Nanobody mutations at a helical site on a Lichenibacterium histidine phosphatase family protein

An arginine sits on one helix of this site, with a glutamate beside it and an aspartate one turn away. Small alanines follow along the same helix, and a second helix and nearby loops complete the surface. The target was a histidine phosphatase family protein from Lichenibacterium, possibly a single domain of it, and the binder was a 116-residue nanobody, numbered sequentially along its chain. All structures here were predicted, and every verdict on binding was computed from them, not measured.

Target sequence: MLTLLLVRHASHGLLGRVLAGRMPGVSLSEQGLREAERLAELVAGRGIGRVISSPLDRTRETAAAIAARIGRDVEVAEEINEIDCGSWTGADFAKLPDDPHWHRWNRERSTCPMPGGEGMAAVQARAVGLIARLAAEPGDATVALVTHSDVVKAVVMAALGLSLDRHDHLTVDPASVATLHVFGDYMRVVRFNEVAAP

Starting nanobody: EVQLVESGGGLVQAGGSLRLSCAASGSISSFIMAGWYRQAPGKQRVVVASINSSGNTYYSNSVKGRFTISRDNAKNTVYLQMNSLKPEDTAVYYCWLSDGSYRLYWGQGTQVTVSS

Backbone model:
């Protein structure tokens, strides 16, 4: 059995203002570092054997806090990278509602990709593909995947059989943990959007 | 191979100061994050402070306002300035560092003893 901890990175300086996407150099804020250290303590006793991060600075820094607390290295997997936001990368959130494509994207995420970027179905496929490979390894394992809101949502929606169009029915907070049990092709959501107390 | 070399520990009276250094020997690709943990006798290792690539910092509540973490990227060195030391700060202090190769490196630890 694979126990999976899906972790959204902690807060960064552009959170809520800029669609950062895959922009380089977006690091955790001071608030994000506090969140990452509280998160590391929250998960320290859960038997994590591997910490696997998206390649971006904010996920690597969040993963490093966990890894340092439990005495593990950090691995990197491109399969859990942030959604490619295409031409919206770096866009001001306040201006995105002016783009008709933004409304289609939010209404029809099952079929509408980001302009010049990825769709949610592609994100789901690559993330679930990694999880399937981890679950195929012999023996019991607990793995932390340190990733992004849309990746966590894509995996959880796959586990629940939900349309990607229902993405806004879920909240995934910075430095939150979703715990899944993986049994072959079956995934059970055990806990969702868990955050450490301040 | 990268090795972390800690220095600056020792015996100090309460109210005194120490500066710990942690220098990375060998080649590191790029600095991602670093920090200090401490372990008091018979206790679990606990976080003291951390610093990321942008220079943002974290301090545990027990040291905030008294300790300062900093780094020198040119020397691949992380520092912990410890002011207003108390007997409860007595511990072995361990530095750690993560670089662009995604490996975590640990120092062997340096003893800090604060006498009343």
């Amino acid at each position: 059995m694979l126990t999976l901890l899906l972790v959204r990175h902690a807060s960064h300086g552009l959170l809520g203002r800029v669609l950062a996407g895959r922009m380089p150099g977006v690091s955790l804020s001071e608030q994000g570092l506090r969140e990452a250290e509280r998160l590391a303590e929250l998960v320290a006793g859960r038997g994590i054997g591997r910490v696997i991060s998206s390649p971006l600075d904010r996920t690597r820094e969040t993963a490093a806090a966990i890894a340092a607390r439990i005495g593990r290295d950090v691995e990197v997997a491109e399969e859990i990278n942030e959604i490619d936001c295409g031409s919206w990368t770096g866009a001001d959130f306040a201006k995105l509602p002016d783009d008709p494509h933004w409304h289609r994207w939010n209404r029809e995420r099952s079929t509408c990709p980001m302009p010049g970027g990825e769709g949610m179905a592609a994100v789901q496929a690559r993330a679930v593909g990694l999880i399937a490979r981890l679950a195929a390894e012999p023996g019991d394992a607990t793995v932390a995947l340190v990733t992004h809101s849309d990746v966590v949502k894509a995996v959880v929606m796959a586990a629940l059989g939900l349309s990607l169009d229902r993405h806004d029915h879920l909240t995934v907070d910075p430095a939150s943990v979703a715990t899944l049990h993986v049994f072959g092709d079956y995934m059970r959501v055990v806990r969702f959007n868990e955050v450490a107390a301040p | 191979e990268v090795q972390l070399v800690e220095s600056g520990g020792g015996l100090v009276q309460a109210g005194g100061s120490l500066r710990l250094s942690c220098a990375a020997s060998g080649s590191i690709s790029s600095f991602i994050m670093a920090g200090w943990y401490r372990q008091a006798p018979g206790k679990q290792r606990v976080v003291v402070a951390s610093i990321n690539s942008s220079g943002n910092t974290y301090y545990s509540n027990s040291v905030k306002g008294r300790f300062t973490i900093s780094r020198d990227n040119a020397k691949n060195t992380v520092y912990l300035q410890m002011n207003s030391l108390k007997p409860e700060d007595t511990a072995v202090y361990y530095c750690w560092l993560s670089d662009g190769s995604y490996r975590l490196y640990w120092g062997q630890g340096t003893q800090v003893t604060v006498s009343s």

In the starting model, the nanobody's CDR1 lay against target Arg60, Glu61, Leu33 and Ala64. CDR2 hydrogen-bonded to target Ser27, Leu28, Glu37 and Glu61, while CDR3 and the framework covered the region around target Ala68. Each mutant was made from the best design so far, the incumbent, and compared with it. All mutations were in the nanobody.

The first mutant combined Ile32 to Phe in CDR1 with Ser101 to Ala and Leu104 to Met in CDR3. It was predicted to be beneficial and became the incumbent. Ile32 had packed only on target Arg60, whereas the phenyl ring also covered Asp57 and Glu61. Met104 kept the leucine's contacts with target Ala67 and Ala68 and extended to Asp73 and Val74. Ala101 just grazed Arg60, where the serine had made no steady contact. Nearby, binder Ser53 gained a backbone hydrogen bond to Glu61, and binder Met33 left target Leu33 and Ala64. Broader packing plausibly helped, but this mutant alone could not apportion the credit.

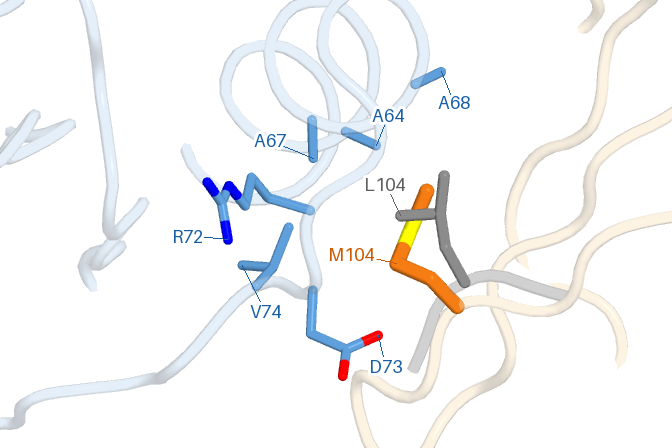
Leu104 to Met near target Ala67, Ala68, Asp73 and Val74, with the old side chain in gray, the new one in orange and target residues in blue. Here and below, any dashes link polar atoms that lie close in one sampled model; only those that persist from model to model count as bonds in the text.

Ser98 to Leu, in CDR3, was predicted to be beneficial and was carried forward. The serine had no lasting contact with the target, but the leucine packed on Arg60. Arginine has a hydrocarbon stem below its charged tip, and covering it with a nonpolar side chain was a likely source of the gain. Elsewhere, binder Trp106 gained a hydrogen bond to target Asp73, and packing by binder Val47 replaced Ser50's hydrogen bond to target Glu37.

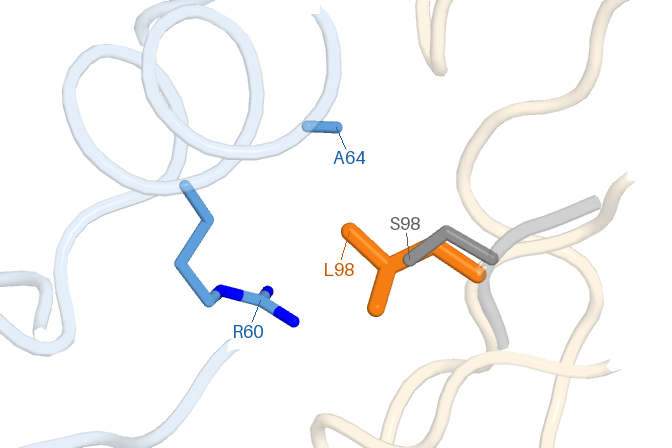
Ser98 to Leu, with target Arg60 and Ala64.

For Ser54 to Arg in CDR2, the prediction was neutral, and the incumbent stayed. The serine's hydrogen bond to target Ser27 gave way to packing against the same residue. Binder Ser53 picked up a bond to Ser27 while losing its backbone bond to Glu61. These exchanges appeared to cancel, and the new charge formed no salt bridge.

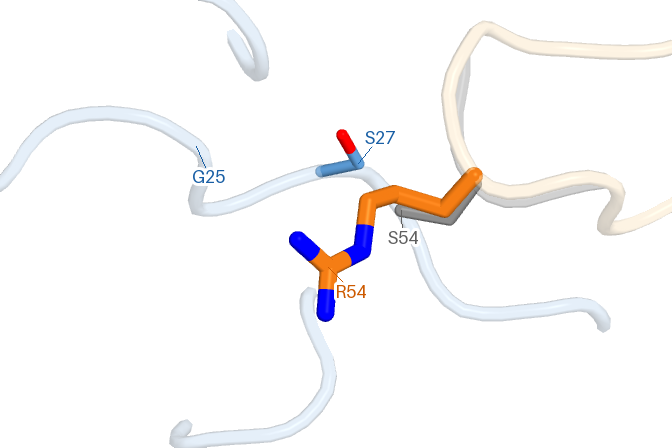
Ser54 to Arg, with target Gly25 and Ser27.

Phe32 to Ile, a return to the starting residue, was predicted to be strongly deleterious. Isoleucine held on to target Arg60 but no longer covered Asp57 or Glu61. Binder Ser53 lost its hydrogen bonds to Glu61, and binder Asn52 lost its packing on target Leu33, although Met33 regained contact there. This isolated the value of Phe32 in the incumbent, and suggested that its reach also helped seat CDR2.

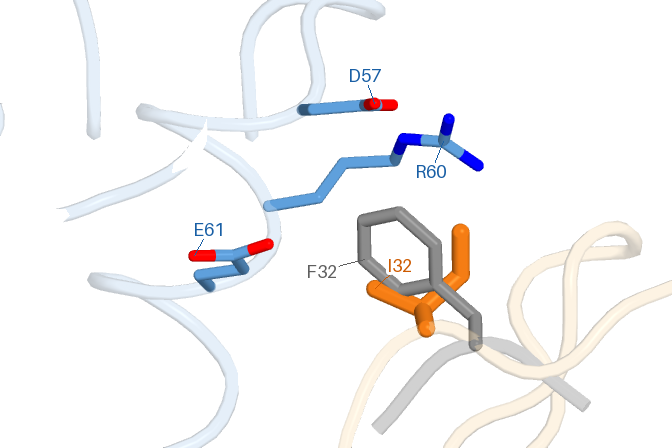
Phe32 to Ile, with target Asp57, Arg60 and Glu61.

Ser53 to Asn, in CDR2, was predicted to be neutral and was not kept. The backbone hydrogen bond to target Glu61 survived, while the side-chain bond disappeared. The serine hydroxyl therefore seemed dispensable, at least with the backbone bond in place.

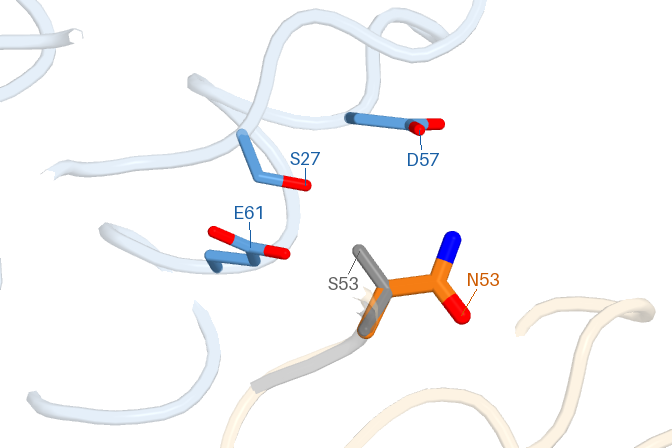
Ser53 to Asn, with target Ser27, Asp57 and Glu61.

Combining Phe32 to Val, Ser53 to Arg and Met104 to Phe gave a mutant predicted to be highly deleterious. Val32 retained only target Glu61, and Phe104 kept Val74 but lost Asp73. Arg53 traded the serine's hydrogen bonds for a salt bridge with Glu61, a bond to the backbone of target Leu28 and packing on Leu33. Framework residues Gln44 and Arg45 lost their hold on target Ala68 and Arg69. The new salt bridge evidently did not offset the losses, though no single mutation could be blamed.

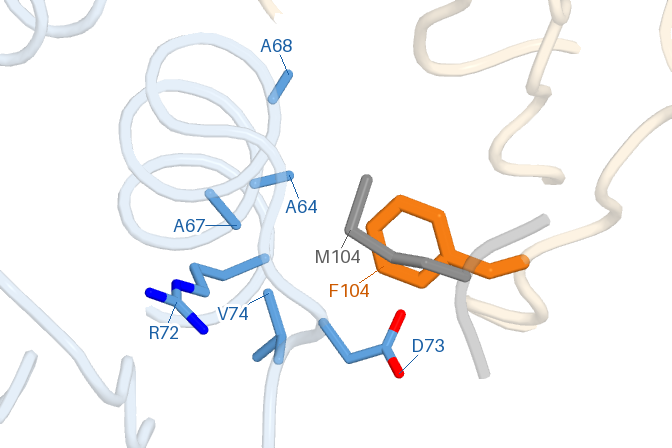
Met104 to Phe, with target Ala67, Ala68, Asp73 and Val74.

Phe32 to Asn was predicted to be deleterious. The small amide only brushed target Asp57 and Glu61 and left Arg60 altogether. Binder Asn52 again came off target Leu33, and Ser53 lost its backbone bond to Glu61. Although this patch is charged, it seemed to favor nonpolar cover over a short polar group. The contacts did not explain why asparagine cost less than isoleucine.

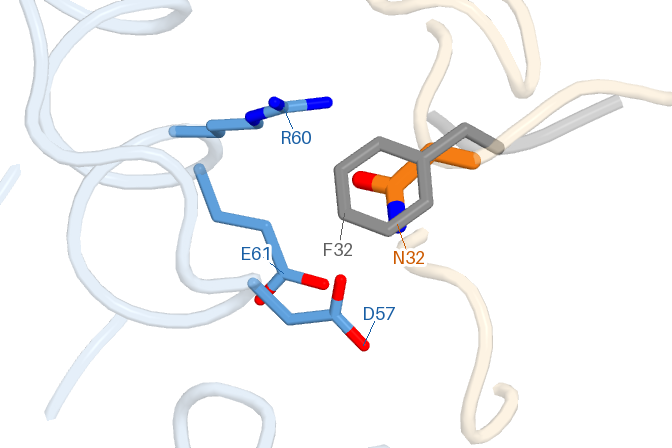
Phe32 to Asn, with target Asp57, Arg60 and Glu61.

Met33 to Phe, in CDR1, also drew a deleterious prediction. The methionine had packed on target Glu61, and the ring added Leu33 and Ala64, but binder Ser53 lost both its backbone and side-chain bonds to Glu61. A rigid ring may have crowded the glutamate where a flexible methionine could fit around it.

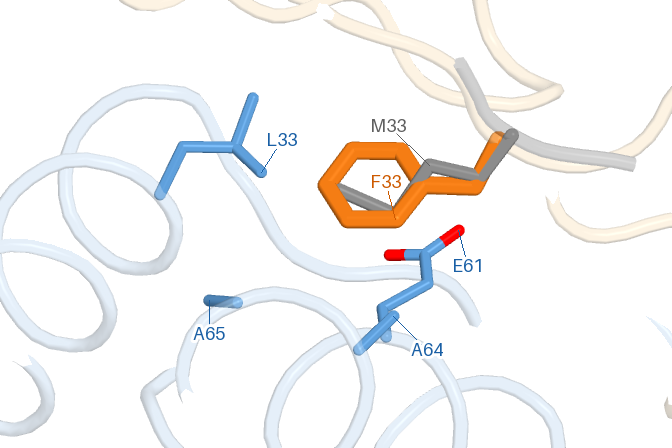
Met33 to Phe, with target Leu33, Glu61, Ala64 and Ala65.

Asn52 to Lys in CDR2, together with Gly100 to Tyr and Tyr102 to Trp in CDR3, was predicted to be strongly deleterious. Lys52 kept the contacts with target Leu28 and Leu33, added a hydrogen bond to Ser27 and formed a salt bridge with Glu61. Tyr100 found no stable contact, where the glycine had grazed Arg60. Trp102 left the tyrosine's partners Pro55 and Val76 and lay across target Asp57, Arg60 and Glu61, while binder Phe32 lost Asp57 and Arg60. The tryptophan may have competed with Phe32 for that surface, but the mutations were not tested separately.

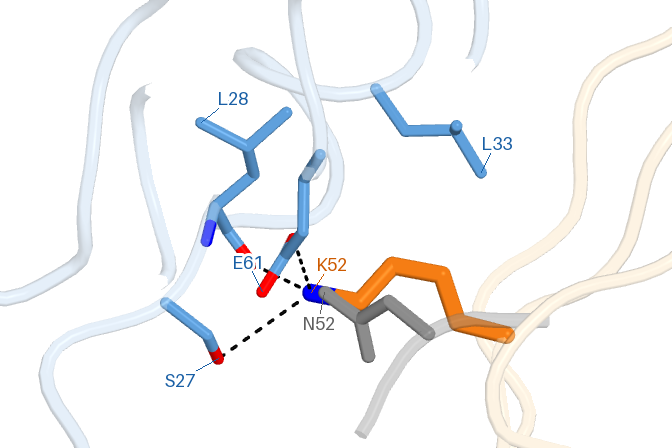
Asn52 to Lys, with target Ser27, Leu28, Leu33 and Glu61.

The mutant carrying Phe32 to Gly, Asn52 to Phe and Tyr102 to His was likewise predicted to be very deleterious. The nanobody could not be placed reliably, so its new contacts were unknown. The mutations removed the ring covering target Asp57, Arg60 and Glu61, the amide of a residue bonded to Leu28 and Glu61, and the tyrosine lying on Pro55, Arg60 and Val76. Disturbing all three loops at once may have been too much.

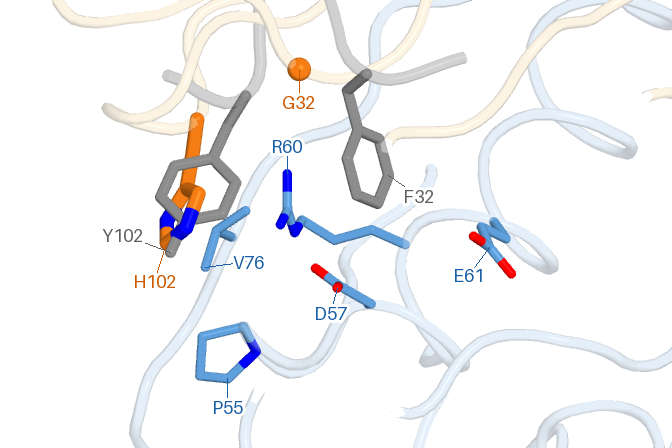
Tyr102 to His and Phe32 to Gly, with target Pro55, Asp57, Arg60, Glu61 and Val76.

Leu98 to Phe, Tyr102 to Met and Met104 to Asp, all in CDR3, were jointly predicted to be severely deleterious. Again the model gave no trustworthy binding position. Leu98 and Tyr102 had both packed on target Arg60, and Met104 on Asp73 and Val74. An aspartate near Asp73 could be repelled while also giving up nonpolar packing, but that remained a conjecture.

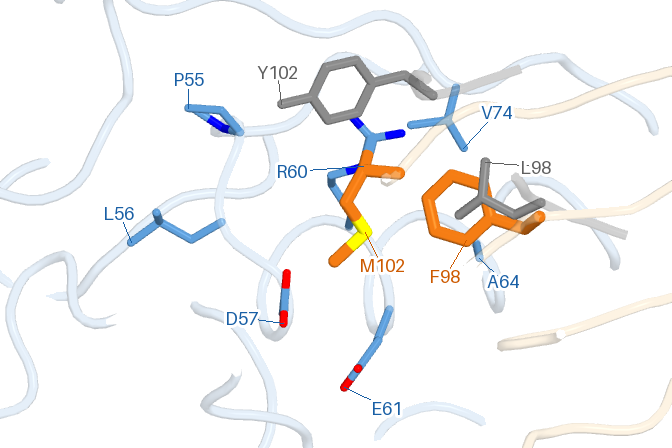
Tyr102 to Met and Leu98 to Phe, with target Pro55, Arg60, Ala64 and Val74.

On its own, Asp99 to Trp in CDR3 was predicted to be strongly deleterious. The aspartate had only skimmed target Arg60, and the tryptophan made no steady contact. Binder Ala101 and Met104 gained backbone bonds to Arg60 and Asp73, respectively, but Tyr102 came off Arg60, and Gln44 and Arg45 lost contacts with target Arg69. The bulky ring may have reshaped the loop, or the lost negative charge may have mattered near Arg60.

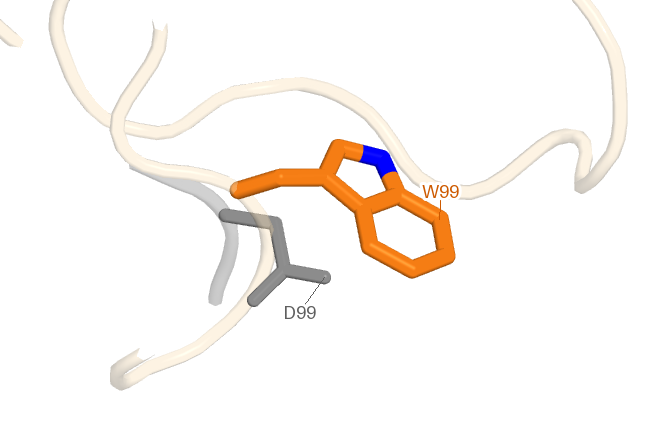
Asp99 to Trp, with no target residue close enough to be drawn.

Thr57 to Val, in CDR2, came out neutral in the prediction and was set aside. Both side chains made only glancing contact with target Glu30 and Leu33, and binder Val47 lost its packing on Glu37. Exchanging a hydroxyl for a methyl probably mattered little so far toward the edge of the interface.

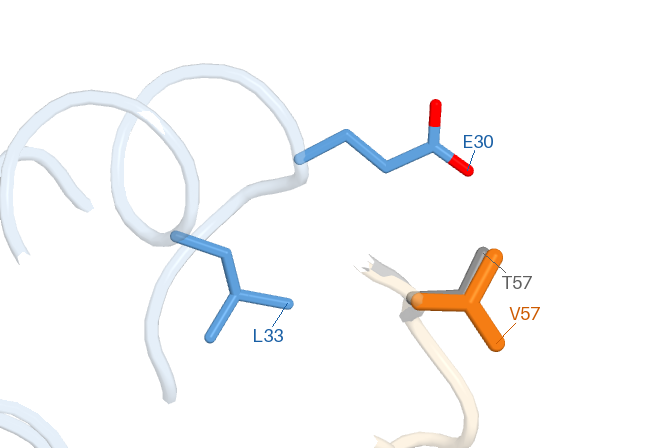
Thr57 to Val, with target Glu30 and Leu33.

Tyr102 to Ser was predicted to be beneficial, and this mutant became the incumbent. The tyrosine's packing on target Pro55, Arg60 and Val76 was replaced by a hydrogen bond to Arg60. The backbone of binder Gly100 also bonded to Arg60, and Trp106 gained packing on target Arg72, while Val47 left Glu37. The smaller residue probably let CDR3 close around the arginine's charged tip, which is a good hydrogen-bond donor.

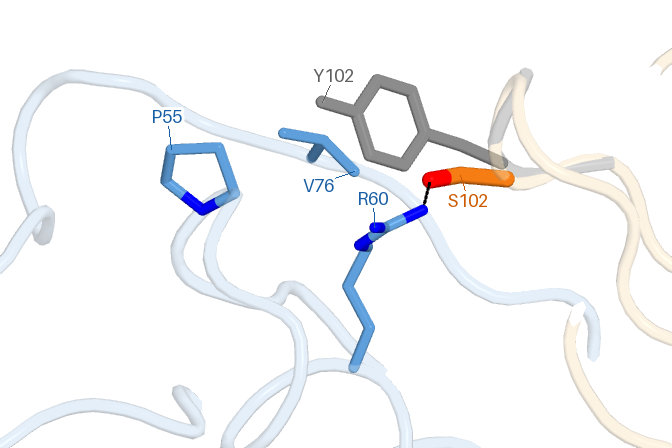
Tyr102 to Ser, with target Pro55, Arg60 and Val76.

A neutral prediction for Thr57 to Ile left the incumbent in place. The larger side chain still hardly reached target Glu30 and Leu33. Binder Val47 regained its packing on Glu37 without evident benefit, suggesting that this contact counted for little.

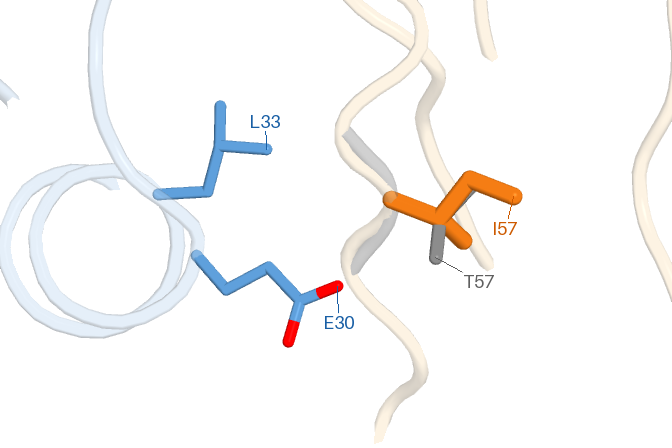
Thr57 to Ile, with target Glu30 and Leu33.

Ser53 to Lys, Leu98 to Ile and Ser102 to Glu were together predicted to be highly deleterious. Lys53 kept the backbone bond to target Glu61 and formed a salt bridge with Asp57. Glu102 formed another with Arg60 and packed on it and on Val76. Ile98, however, moved off Arg60 toward Ala64 and Val74, and binder Trp106 lost target Arg72. Exposed salt bridges often repay little of the cost of shedding water, and uncovering the arginine's stem may have hurt, but the contacts did not single out a cause.

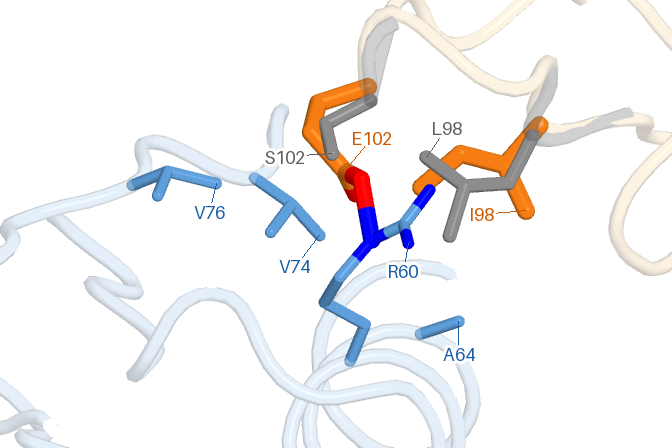
Ser102 to Glu and Leu98 to Ile, with target Arg60, Ala64, Val74 and Val76.

Phe32 to Leu was predicted to be neutral, so the phenylalanine stayed. Leucine covered the same target residues, Asp57, Arg60 and Glu61. Binder Met33 and Leu98 gained packing on target Leu33 and Ala64, respectively, while Asn52 lost Leu33, Trp106 lost Arg72 and Ser53 lost its backbone bond to Glu61. An aromatic ring thus seemed unnecessary. Leucine branches farther from the backbone than isoleucine or valine, which may have let it span the patch where they could not.

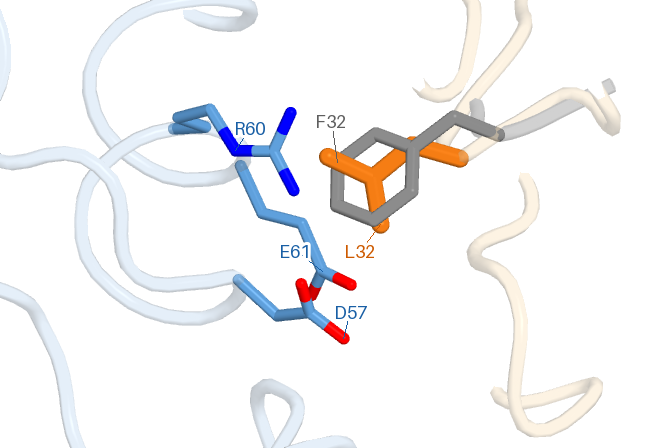
Phe32 to Leu, with target Asp57, Arg60 and Glu61.

The best design overall was the incumbent carrying Ile32 to Phe, Ser98 to Leu, Ser101 to Ala, Tyr102 to Ser and Leu104 to Met. Its interface was modelled with confidence, and it was predicted to be a large improvement on the starting nanobody.

Final nanobody: EVQLVESGGGLVQAGGSLRLSCAASGSISSFFMAGWYRQAPGKQRVVVASINSSGNTYYSNSVKGRFTISRDNAKNTVYLQMNSLKPEDTAVYYCWLLDGASRMYWGQGTQVTVSS

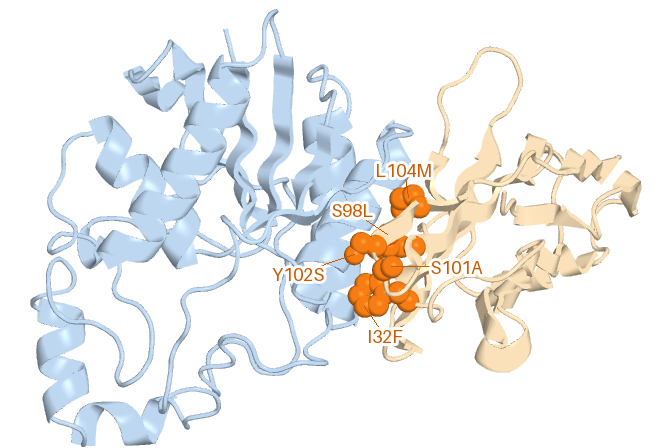
The final complex, with the target in pale blue, the binder in pale orange and the side chains that differ from the start as orange spheres.

The predictions favored a binder built around target Arg60 and Glu61. Binder position 32 needed a nonpolar side chain able to span Asp57, Arg60 and Glu61, either Phe or Leu. Arg60 was best served by packing from Leu98 and hydrogen bonds from a small Ser102 and the Gly100 backbone. Glu61 was held by binder Asn52 and Ser53, with the flexible Met33 alongside. The favored design also kept Tyr58 on the target helix bearing Leu33, Trp96 on Ala64 and Ala68, Met104 and Trp106 around Asp73, and Gln44 and Arg45 at Arg69, although none of these was tested alone. Binder positions 53, 54 and 57 tolerated the single mutations tried, without gain.

The predictions argued against Ile or Asn at binder position 32, Phe at 33 and Trp at 99. They also gave no support to answering this charged site with opposite charges, since every mutant that added a salt bridge fared much worse, albeit always alongside other mutations. What they favored was well-fitted nonpolar cover over the charged side chains, with small, uncharged groups supplying the hydrogen bonds.